# Side-chain swaps in a nanobody against a Marispirochaeta protein

The target is a dinitrogenase iron-molybdenum cofactor biosynthesis domain-containing protein from Marispirochaeta, possibly just one domain of it. The binding site spans a strand, the loop that follows it and a helix. All structures here are computer models, and all binding outcomes are predictions drawn from them, not measurements.

Target sequence: MKYAIAADGSQMAGHFGHAPSFIVVDIRNGKTVSRQEFPSPPHAPGRIPAFVKELGAGCVVVGGIGGQAKALFSQQGIEQICGITGSIDDVIAALEAGTLEDGGDLCDHSHGH

Starting nanobody (VHH): QVQLVESGGGLVQAGGSLRLSCAASGSISDIFMLGWYRQAPGKQRELVATIVLPDYLNYADSVKGRFTISRDNAKNTVYLQMNSLKPEDTAVYYCRHSKRTDDGVAEYWGQGTQVTVSS

In silico complex, binder last:
């Protein structure tokens, strides 16, 4: 599956809507078979969910995300793992191991970091 | 700037085929994604297919198995081969390229080409 990770350099972005970039990983049988970094498009309503779909990701991995944005991802058929912090490398390792879990209450960071 | 010129649209019977072309010119370095979109009357523009360079292909579910996106690097041209066309495929088809810039992403659109599929 392809995952799009909302990134700020080598770390998770605090909120997907302000992430400078997305790191897209394709994980097959517990291994990353491709990894690419893309700059985020200009901010506009619904643009980031559309961008993630255009990149062919089936799941987005983010820090903060609001309910309206979750709905837009779901309309595009894109699953969300939210409330995630830490280094991108650790997040990718957890995706490879199948141990990355949704952050629950941590997902609601509507004010971003 | 990137200039995009679409061609290959037209009128075709249901079950027929068309091949759309999109030739790119200008400052075409740093393009990272190529795509086709379509807009039917009264509907929002929707994704049809993308190439994320160098070679990742992505299709809308409604066109999988019928449409093929491809490119010719020597001609800076992206194609959309459309087979088994249905009246529901009637739309204006737009080419779009996404380019990395100092400020993030710049997106360039063609003027569109009409595809009409008659029953």
């Amino acid at each position: 599956m392809k995952y799009a990770i909302a990134a700020d350099g080598s770390q998770m972005a605090g909120h997907f809507g302000h992430a400078p970039s997305f790191i897209v990983v394709d994980i097959r049988n517990g291994k990353t078979v491709s990894r690419q970094e893309f700059p985020s498009p200009p901010h506009a309503p619904g643009r980031i969910p559309a961008f993630v779909k255009e990149l062919g990701a089936g799941c987005v991995v983010v820090g903060g995300i609001g309910g309206q944005a979750k709905a837009l991802f779901s309309q595009q058929g894109i699953e969300q793992i939210c409330g995630i912090t830490g280094s991108i490398d650790d997040v990718i390792a957890a995706l490879e191991a199948g141990t990355l879990e949704d952050g629950g209450d941590l997902c609601d960071h509507s004010h971003g970091h | 700037q990137v200039q995009l010129v679409e061609s290959g649209g037209g009128l075709v019977q249901a079950g027929g085929s068309l091949r759309l072309s999109c030739a790119a010119s200008g400052s075409i370095s740093d393009i990272f994604m190529l795509g086709w979109y379509r807009q039917a009357p009264g509907k929002q523009r929707e994704l049809v297919a993308t190439i994320v360079l160098p070679d990742y292909l992505n299709y809308a579910d409604s066109v999988k198995g019928r449409f093929t996106i491809s490119r010719d690097n020597a001609k800076n041209t992206v194609y959309l081969q459309m087979n088994s066309l249905k009246p529901e495929d009637t739309a204006v088809y737009y080419c779009r390229h996404s380019k990395r810039t100092d400020d993030g992403v710049a997106e360039y659109w063609g003027q569109g080409t009409q595809v009409t599929v008659s029953s």

Residues are numbered sequentially along each chain, without an antibody numbering scheme. On the target, the strand carries Q36 to P39, the loop S40 to P42, and the helix R47, F51 and K53 to L55, with G56 and K2 nearby. Each variant is compared with the parent sequence, meaning the best design so far.

## Variant 1: R96L

The binder's R96, in CDR3, forms a salt bridge with target E54 while lying near the like charge of target R47. Binding after R96L is predicted to deteriorate sharply, and the swap is dropped. The variant has no reliable docked arrangement. Leucine removes the possible repulsion, but the salt bridge it gives up probably matters more.

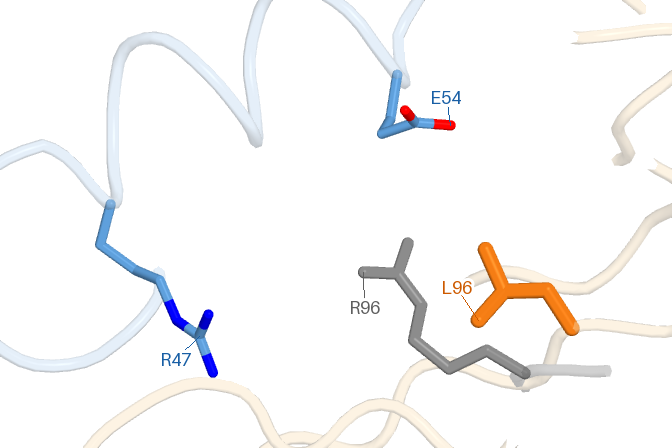
R96L beside target R47 and E54, with the old side chain gray, the new one orange and target residues blue. Only one of the repeated predictions is pictured each time, with dashes for its possible hydrogen bonds; some don't hold up in repeat predictions, and the text doesn't count them.

## Variant 2: F32Y

In CDR1, F32 rests against target F38 and F51. With F32Y, the binder is expected to hold the target far less firmly, so F32 stays. The model cannot place this variant with confidence. Tyrosine adds only a hydroxyl, which may be hard to accommodate between two nonpolar rings.

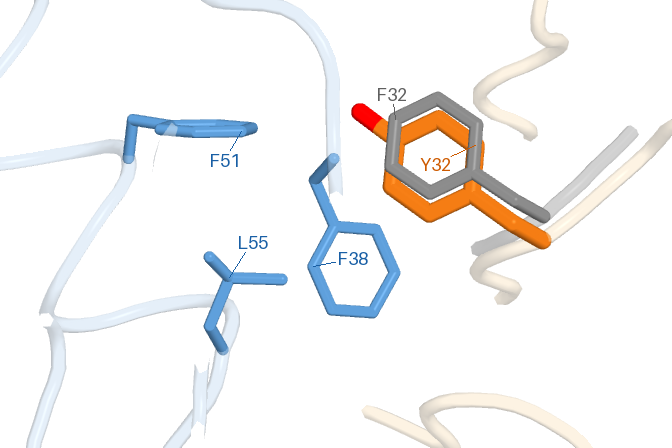
F32Y with target F38, F51 and L55.

## Variant 3: V105M

V105, in CDR3, lies against target P39 and P41. If we introduce V105M, we see much tighter predicted binding, and this variant becomes the parent sequence.

Methionine keeps both proline contacts and also reaches target S40 and F51. Elsewhere, binder F32 gains contact with target P39, and binder L53 forms a backbone hydrogen bond to target Q36. The longer, flexible side chain seems to fill nonpolar space between loop and helix that valine cannot reach.

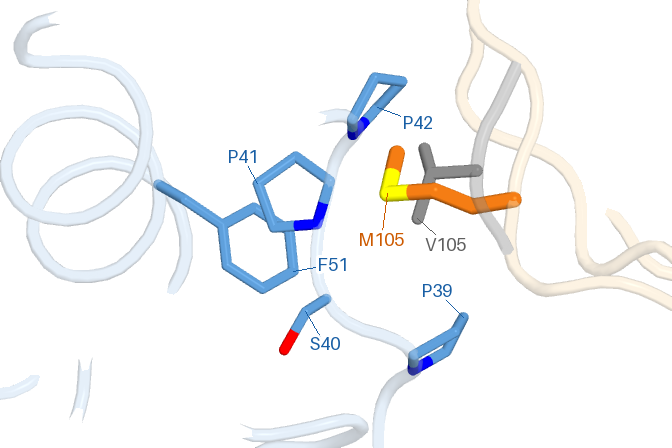
V105M with target P39, S40, P41, P42 and F51.

## Variant 4: P54E

The binder's P54, in CDR2, only grazes target Q36. Predicted binding deteriorates after P54E, and proline is retained.

The glutamate finds no lasting partner, and the binder shifts. Its Y56 makes new contacts with target K2, F38 and L55, but binder F32, M33 and Y37 lose target F38, F51 and E54, respectively. Proline restricts the backbone, so its role may be to shape CDR2.

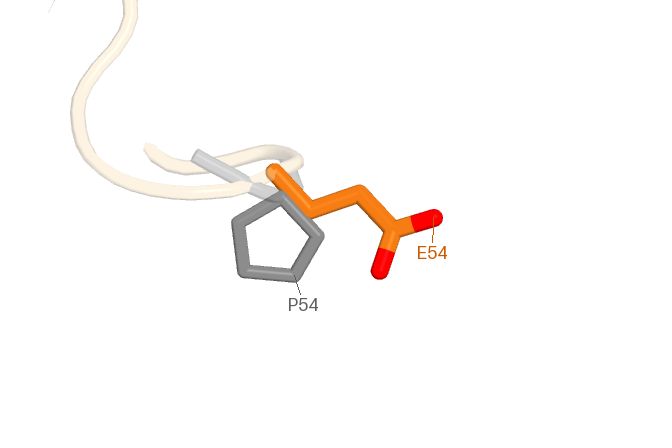
P54E, with the earlier binder superimposed on the new pose and no target residue near enough to draw.

## Variant 5: S98Y

S98, in CDR3, has no consistent contact with the target. With S98Y, the modelled binder holds the target about as firmly, and the swap is not adopted.

The tyrosine lies against target E54 and hydrogen-bonds to it, while binder E107 is no longer close to that like charge. These changes look favorable, so the contacts do not explain the absence of a gain.

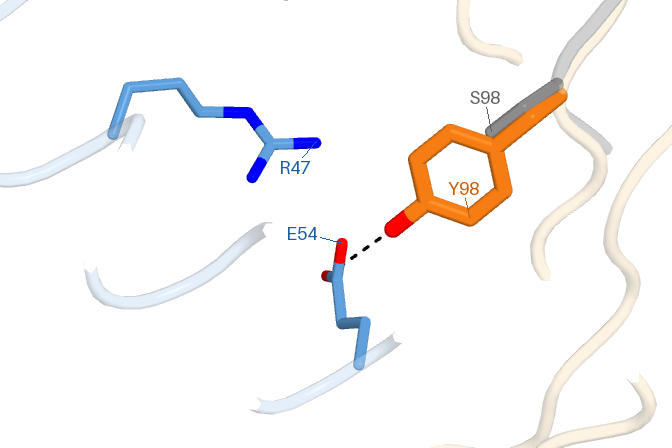
S98Y with target R47 and E54.

## Variant 6: F32W

In the current parent sequence, F32 touches target F38, P39 and F51. If we introduce F32W, the prediction is much looser binding, and the swap is discarded. No dependable pose emerges. Tryptophan is aromatic too, but its double ring is probably too bulky for the space.

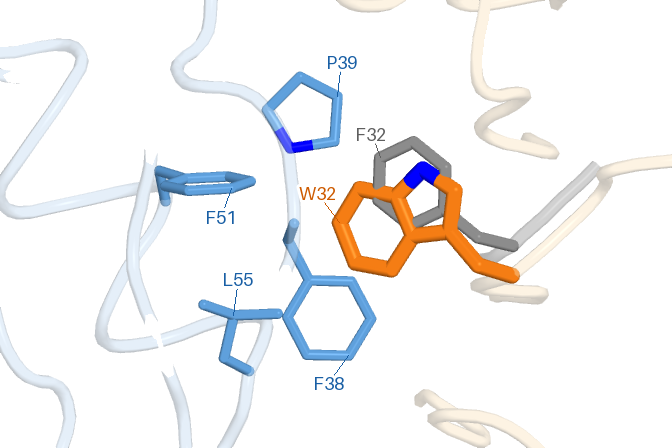
F32W with target F38, P39, F51 and L55.

## Variant 7: M33N

M33, in CDR1, leans on F51 and E54 of the target helix. Computed binding deteriorates greatly after M33N, so methionine stays. The variant's placement is uncertain, but a short, polar asparagine is plausibly a poor cover for the ring of target F51.

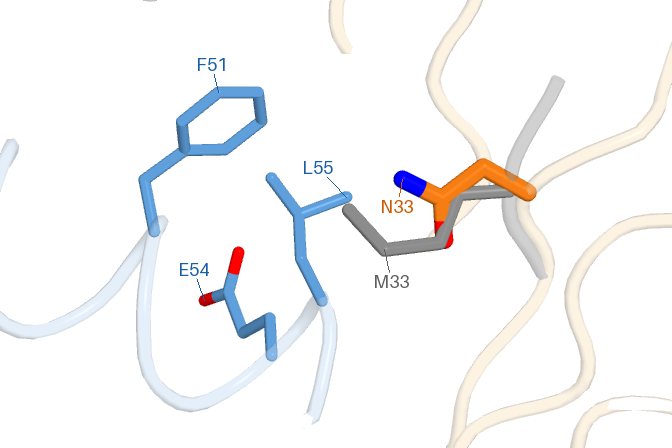
M33N, superimposed on the earlier design's pose, with target F51, E54 and L55.

## Variant 8: L53F

The binder's L53, in CDR2, meets target Q36 through a backbone hydrogen bond. With L53F, the binder is predicted to hold the target far less firmly, and leucine is kept.

The model settles on no convincing complex. Phenylalanine could make the same backbone bond, so the contacts do not account for the loss. The ring may disturb the binder's own loop packing.

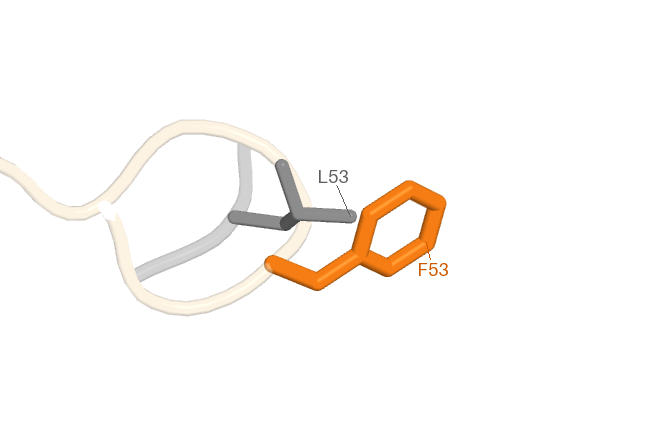
L53F, with no target residue near enough to draw.

## Variant 9: G104Y

G104, in CDR3, brushes target P39. If we introduce G104Y, we see much looser binding in the model, and the parent sequence stands.

The tyrosine only skims target P39 and S40. Binder Y56 gains a hydrogen bond to the backbone of target L55, but binder F32, M33 and V52 lose target F51, E54 and L55, respectively. Glycine may permit a loop shape that seats the rest of the interface.

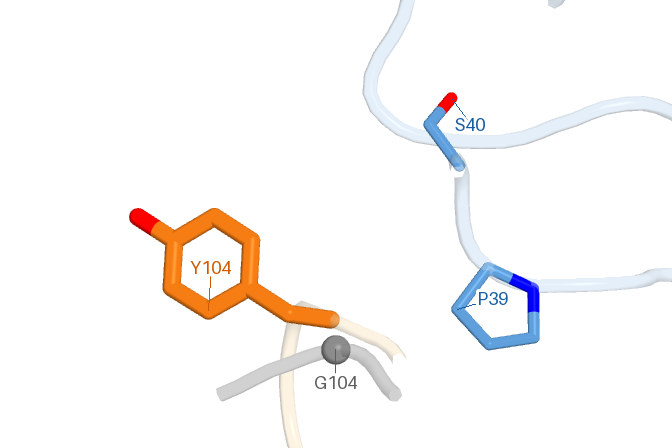
G104Y with target P39 and S40.

## Variant 10: Y56F

The binder's Y56, in CDR2, lies against target K2 and G56 and hydrogen-bonds to the G56 backbone. Predicted binding remains comparable after Y56F, which is not carried forward. Phenylalanine keeps the packing and loses the hydrogen bond, suggesting that this bond contributes little.

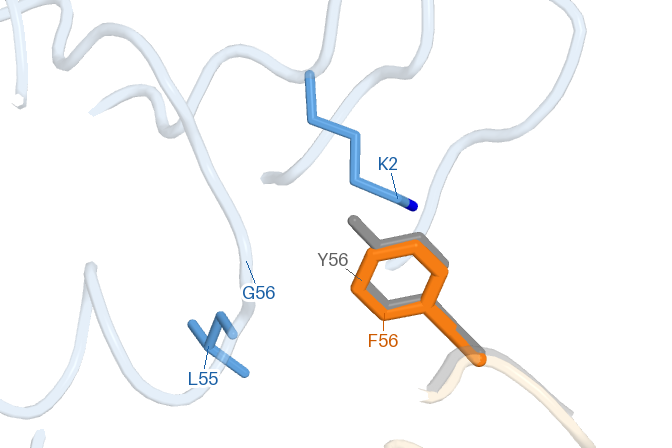
Y56F with target K2, L55 and G56.

## Variant 11: F32I

This swap puts a branched aliphatic side chain where F32 meets target F38, P39 and F51. With F32I, the binder is expected to hold the target much less firmly, and the swap is rejected.

Isoleucine touches only target P39, and binder M105 loses target S40. Being nonpolar is apparently not enough without a flat ring that reaches both target phenylalanines.

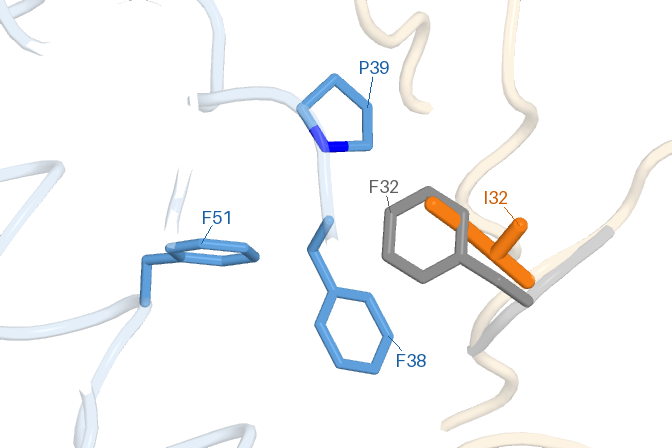
F32I with target F38, P39 and F51.

## Variant 12: Y56S

Here serine replaces the binder tyrosine that contacts target K2 and G56. If we introduce Y56S, we see tighter predicted binding, and the parent sequence becomes V105M+Y56S.

Serine gives up the ring's contacts and hydrogen-bonds to target K2. Binder N58 moves its hydrogen bond from the backbone of target K53 to that of E54. The ring seems dispensable, and a small, neutral polar group may suit the lysine better.

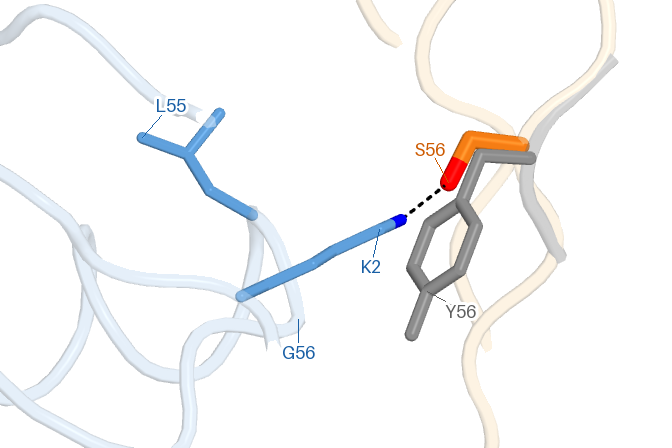
Y56S with target K2, L55 and G56.

## Variant 13: S98Y

Binder S98 still lacks a regular target partner, but the parent sequence now has serine at 56. Computed binding improves after S98Y, and the swap is carried forward.

Tyrosine again lies against target E54 and hydrogen-bonds to it. Binder M33 gains target L55, while binder N58 loses its bond to the E54 backbone. The backgrounds of the two S98Y variants differ only by Y56S, so the smaller residue may let the binder settle where Y98 is useful. A swap's value can depend on the rest of the sequence.

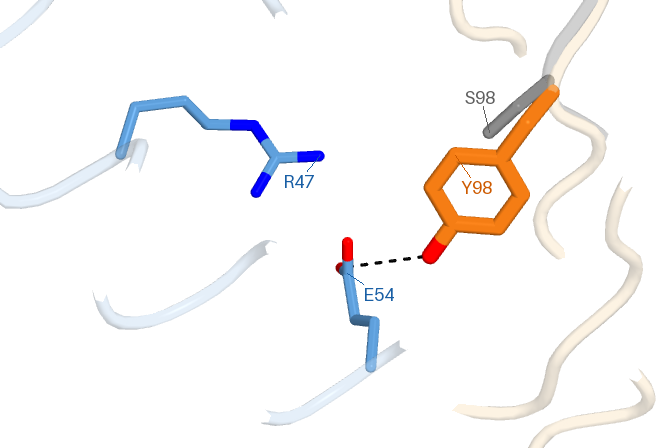
S98Y, in the binder carrying Y56S, with target R47 and E54.

## Variant 14: S56R

The binder's S56 hydrogen-bonds to target K2. With S56R, the modelled binder holds the target far less firmly, so serine stays.

Arginine hydrogen-bonds to target Q36, and binder Y98 gains a bond to target R47. However, the arginine also presses against the positively charged target K2. Since bulky neutral rings are tolerated here, repulsion is a likelier cause than size alone.

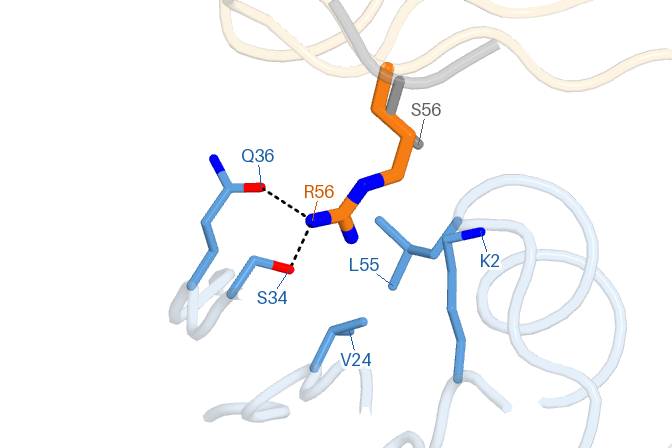
S56R with target K2, V24, S34, Q36 and L55.

## Variant 15: M105L

Binder M105 spans target P39, S40, P41 and F51. If we introduce M105L, the expected result is looser binding, and methionine is retained.

Leucine touches the same residues, and binder Y98 even adds contacts with target R47 and F51, so the contacts do not explain the decline. Perhaps unbranched methionine follows this surface more closely than either leucine or valine.

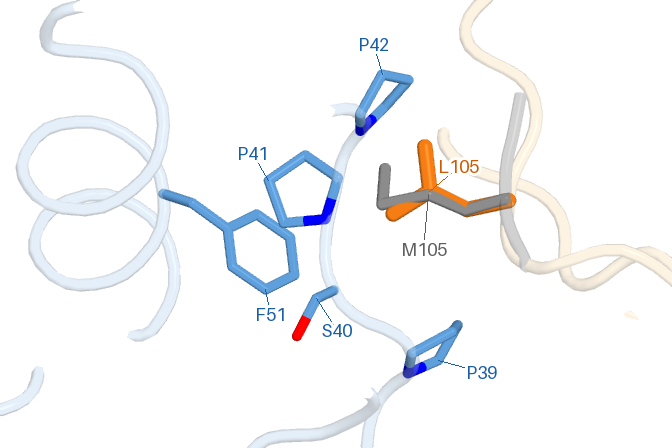
M105L with target P39, S40, P41, P42 and F51.

## Variant 16: F32V

This swap shortens the binder side chain that rests on target F38, P39 and F51. Binding after F32V is predicted to deteriorate severely, and the swap is set aside.

Valine makes no persistent target contact. Binder Y98 stops packing against target E54, and binder M105 loses target S40. The gap left by the ring probably unsettles its neighbors.

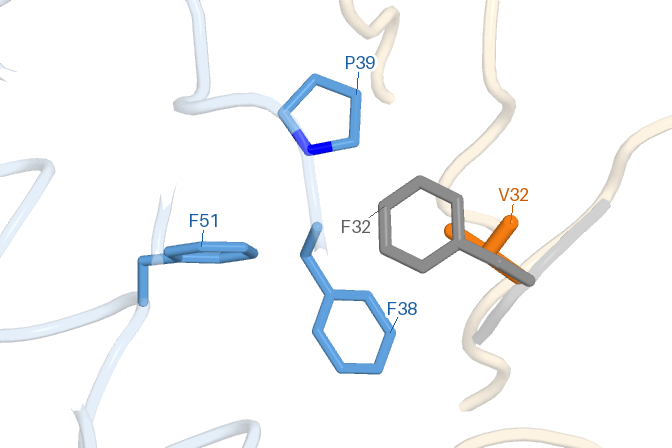
F32V with target F38, P39 and F51.

## Variant 17: F32R

Here a long, charged side chain replaces binder F32 amid target F38, P39 and F51. With F32R, the binder is computed to hold the target far less firmly, and phenylalanine remains.

Arginine touches target F38 and hydrogen-bonds to Q36 and the E37 backbone. Binder M33 loses target F51, and binder Y98 leaves target E54 for F38, P39 and F51. The new polar bonds apparently cannot replace a well-fitted ring.

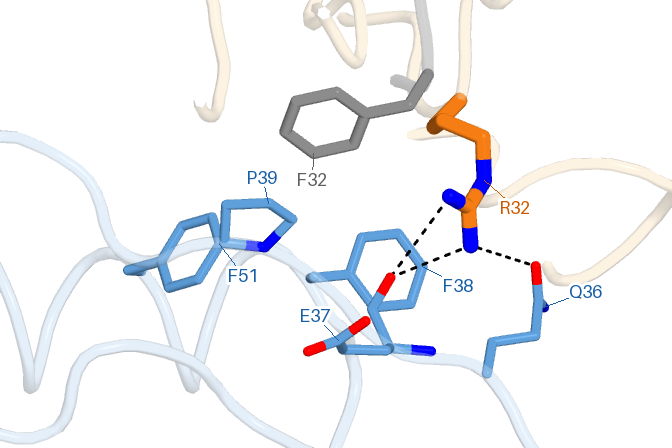
F32R with target Q36, E37, F38, P39 and F51.

## The final design

The best design is Y56S+S98Y+V105M. It is predicted to bind far more tightly than the starting nanobody, and its interface is modelled with confidence.

Final sequence: QVQLVESGGGLVQAGGSLRLSCAASGSISDIFMLGWYRQAPGKQRELVATIVLPDSLNYADSVKGRFTISRDNAKNTVYLQMNSLKPEDTAVYYCRHYKRTDDGMAEYWGQGTQVTVSS

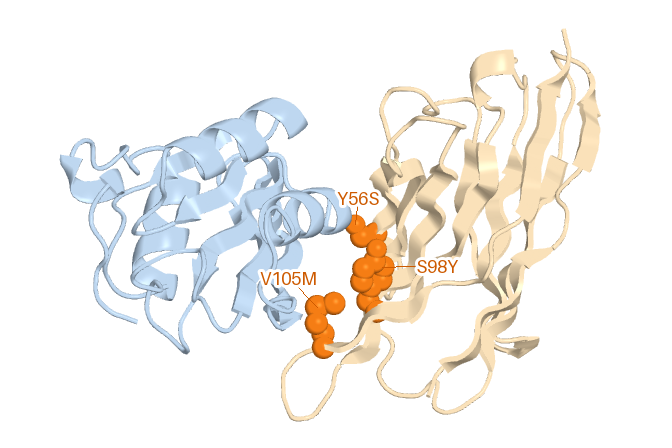
The final complex, with the target pale blue, the binder pale orange and the side chains that differ from the start shown as orange spheres.

## What this target wants from a binder

The predictions favor closely fitted nonpolar side chains over target F38, P39, F51 and L55. Binder position 32 calls for phenylalanine, as larger, smaller and more polar replacements all fare much worse. Methionine is preferred at 33, against the helix, and at 105, where it links the target loop to F51.

Target E54 is the polar center. The models favor binder R96 for its salt bridge and, with serine at 56, tyrosine at 98. Binder framework residues Y37 and L47 and CDR2 residue T50 also meet E54, while binder E107 pairs with target R47 and binder R100 bonds to the target strand, though none of these is tested by a swap.

Beside target K2, the predictions favor a small, neutral hydrogen-bonding residue at binder position 56 and disfavor positive charge. They also argue against replacing binder L53 or G104 with an aromatic ring, or P54 with glutamate. These residues offer the target little side-chain contact, but they may shape the loops that hold the main contacts in place.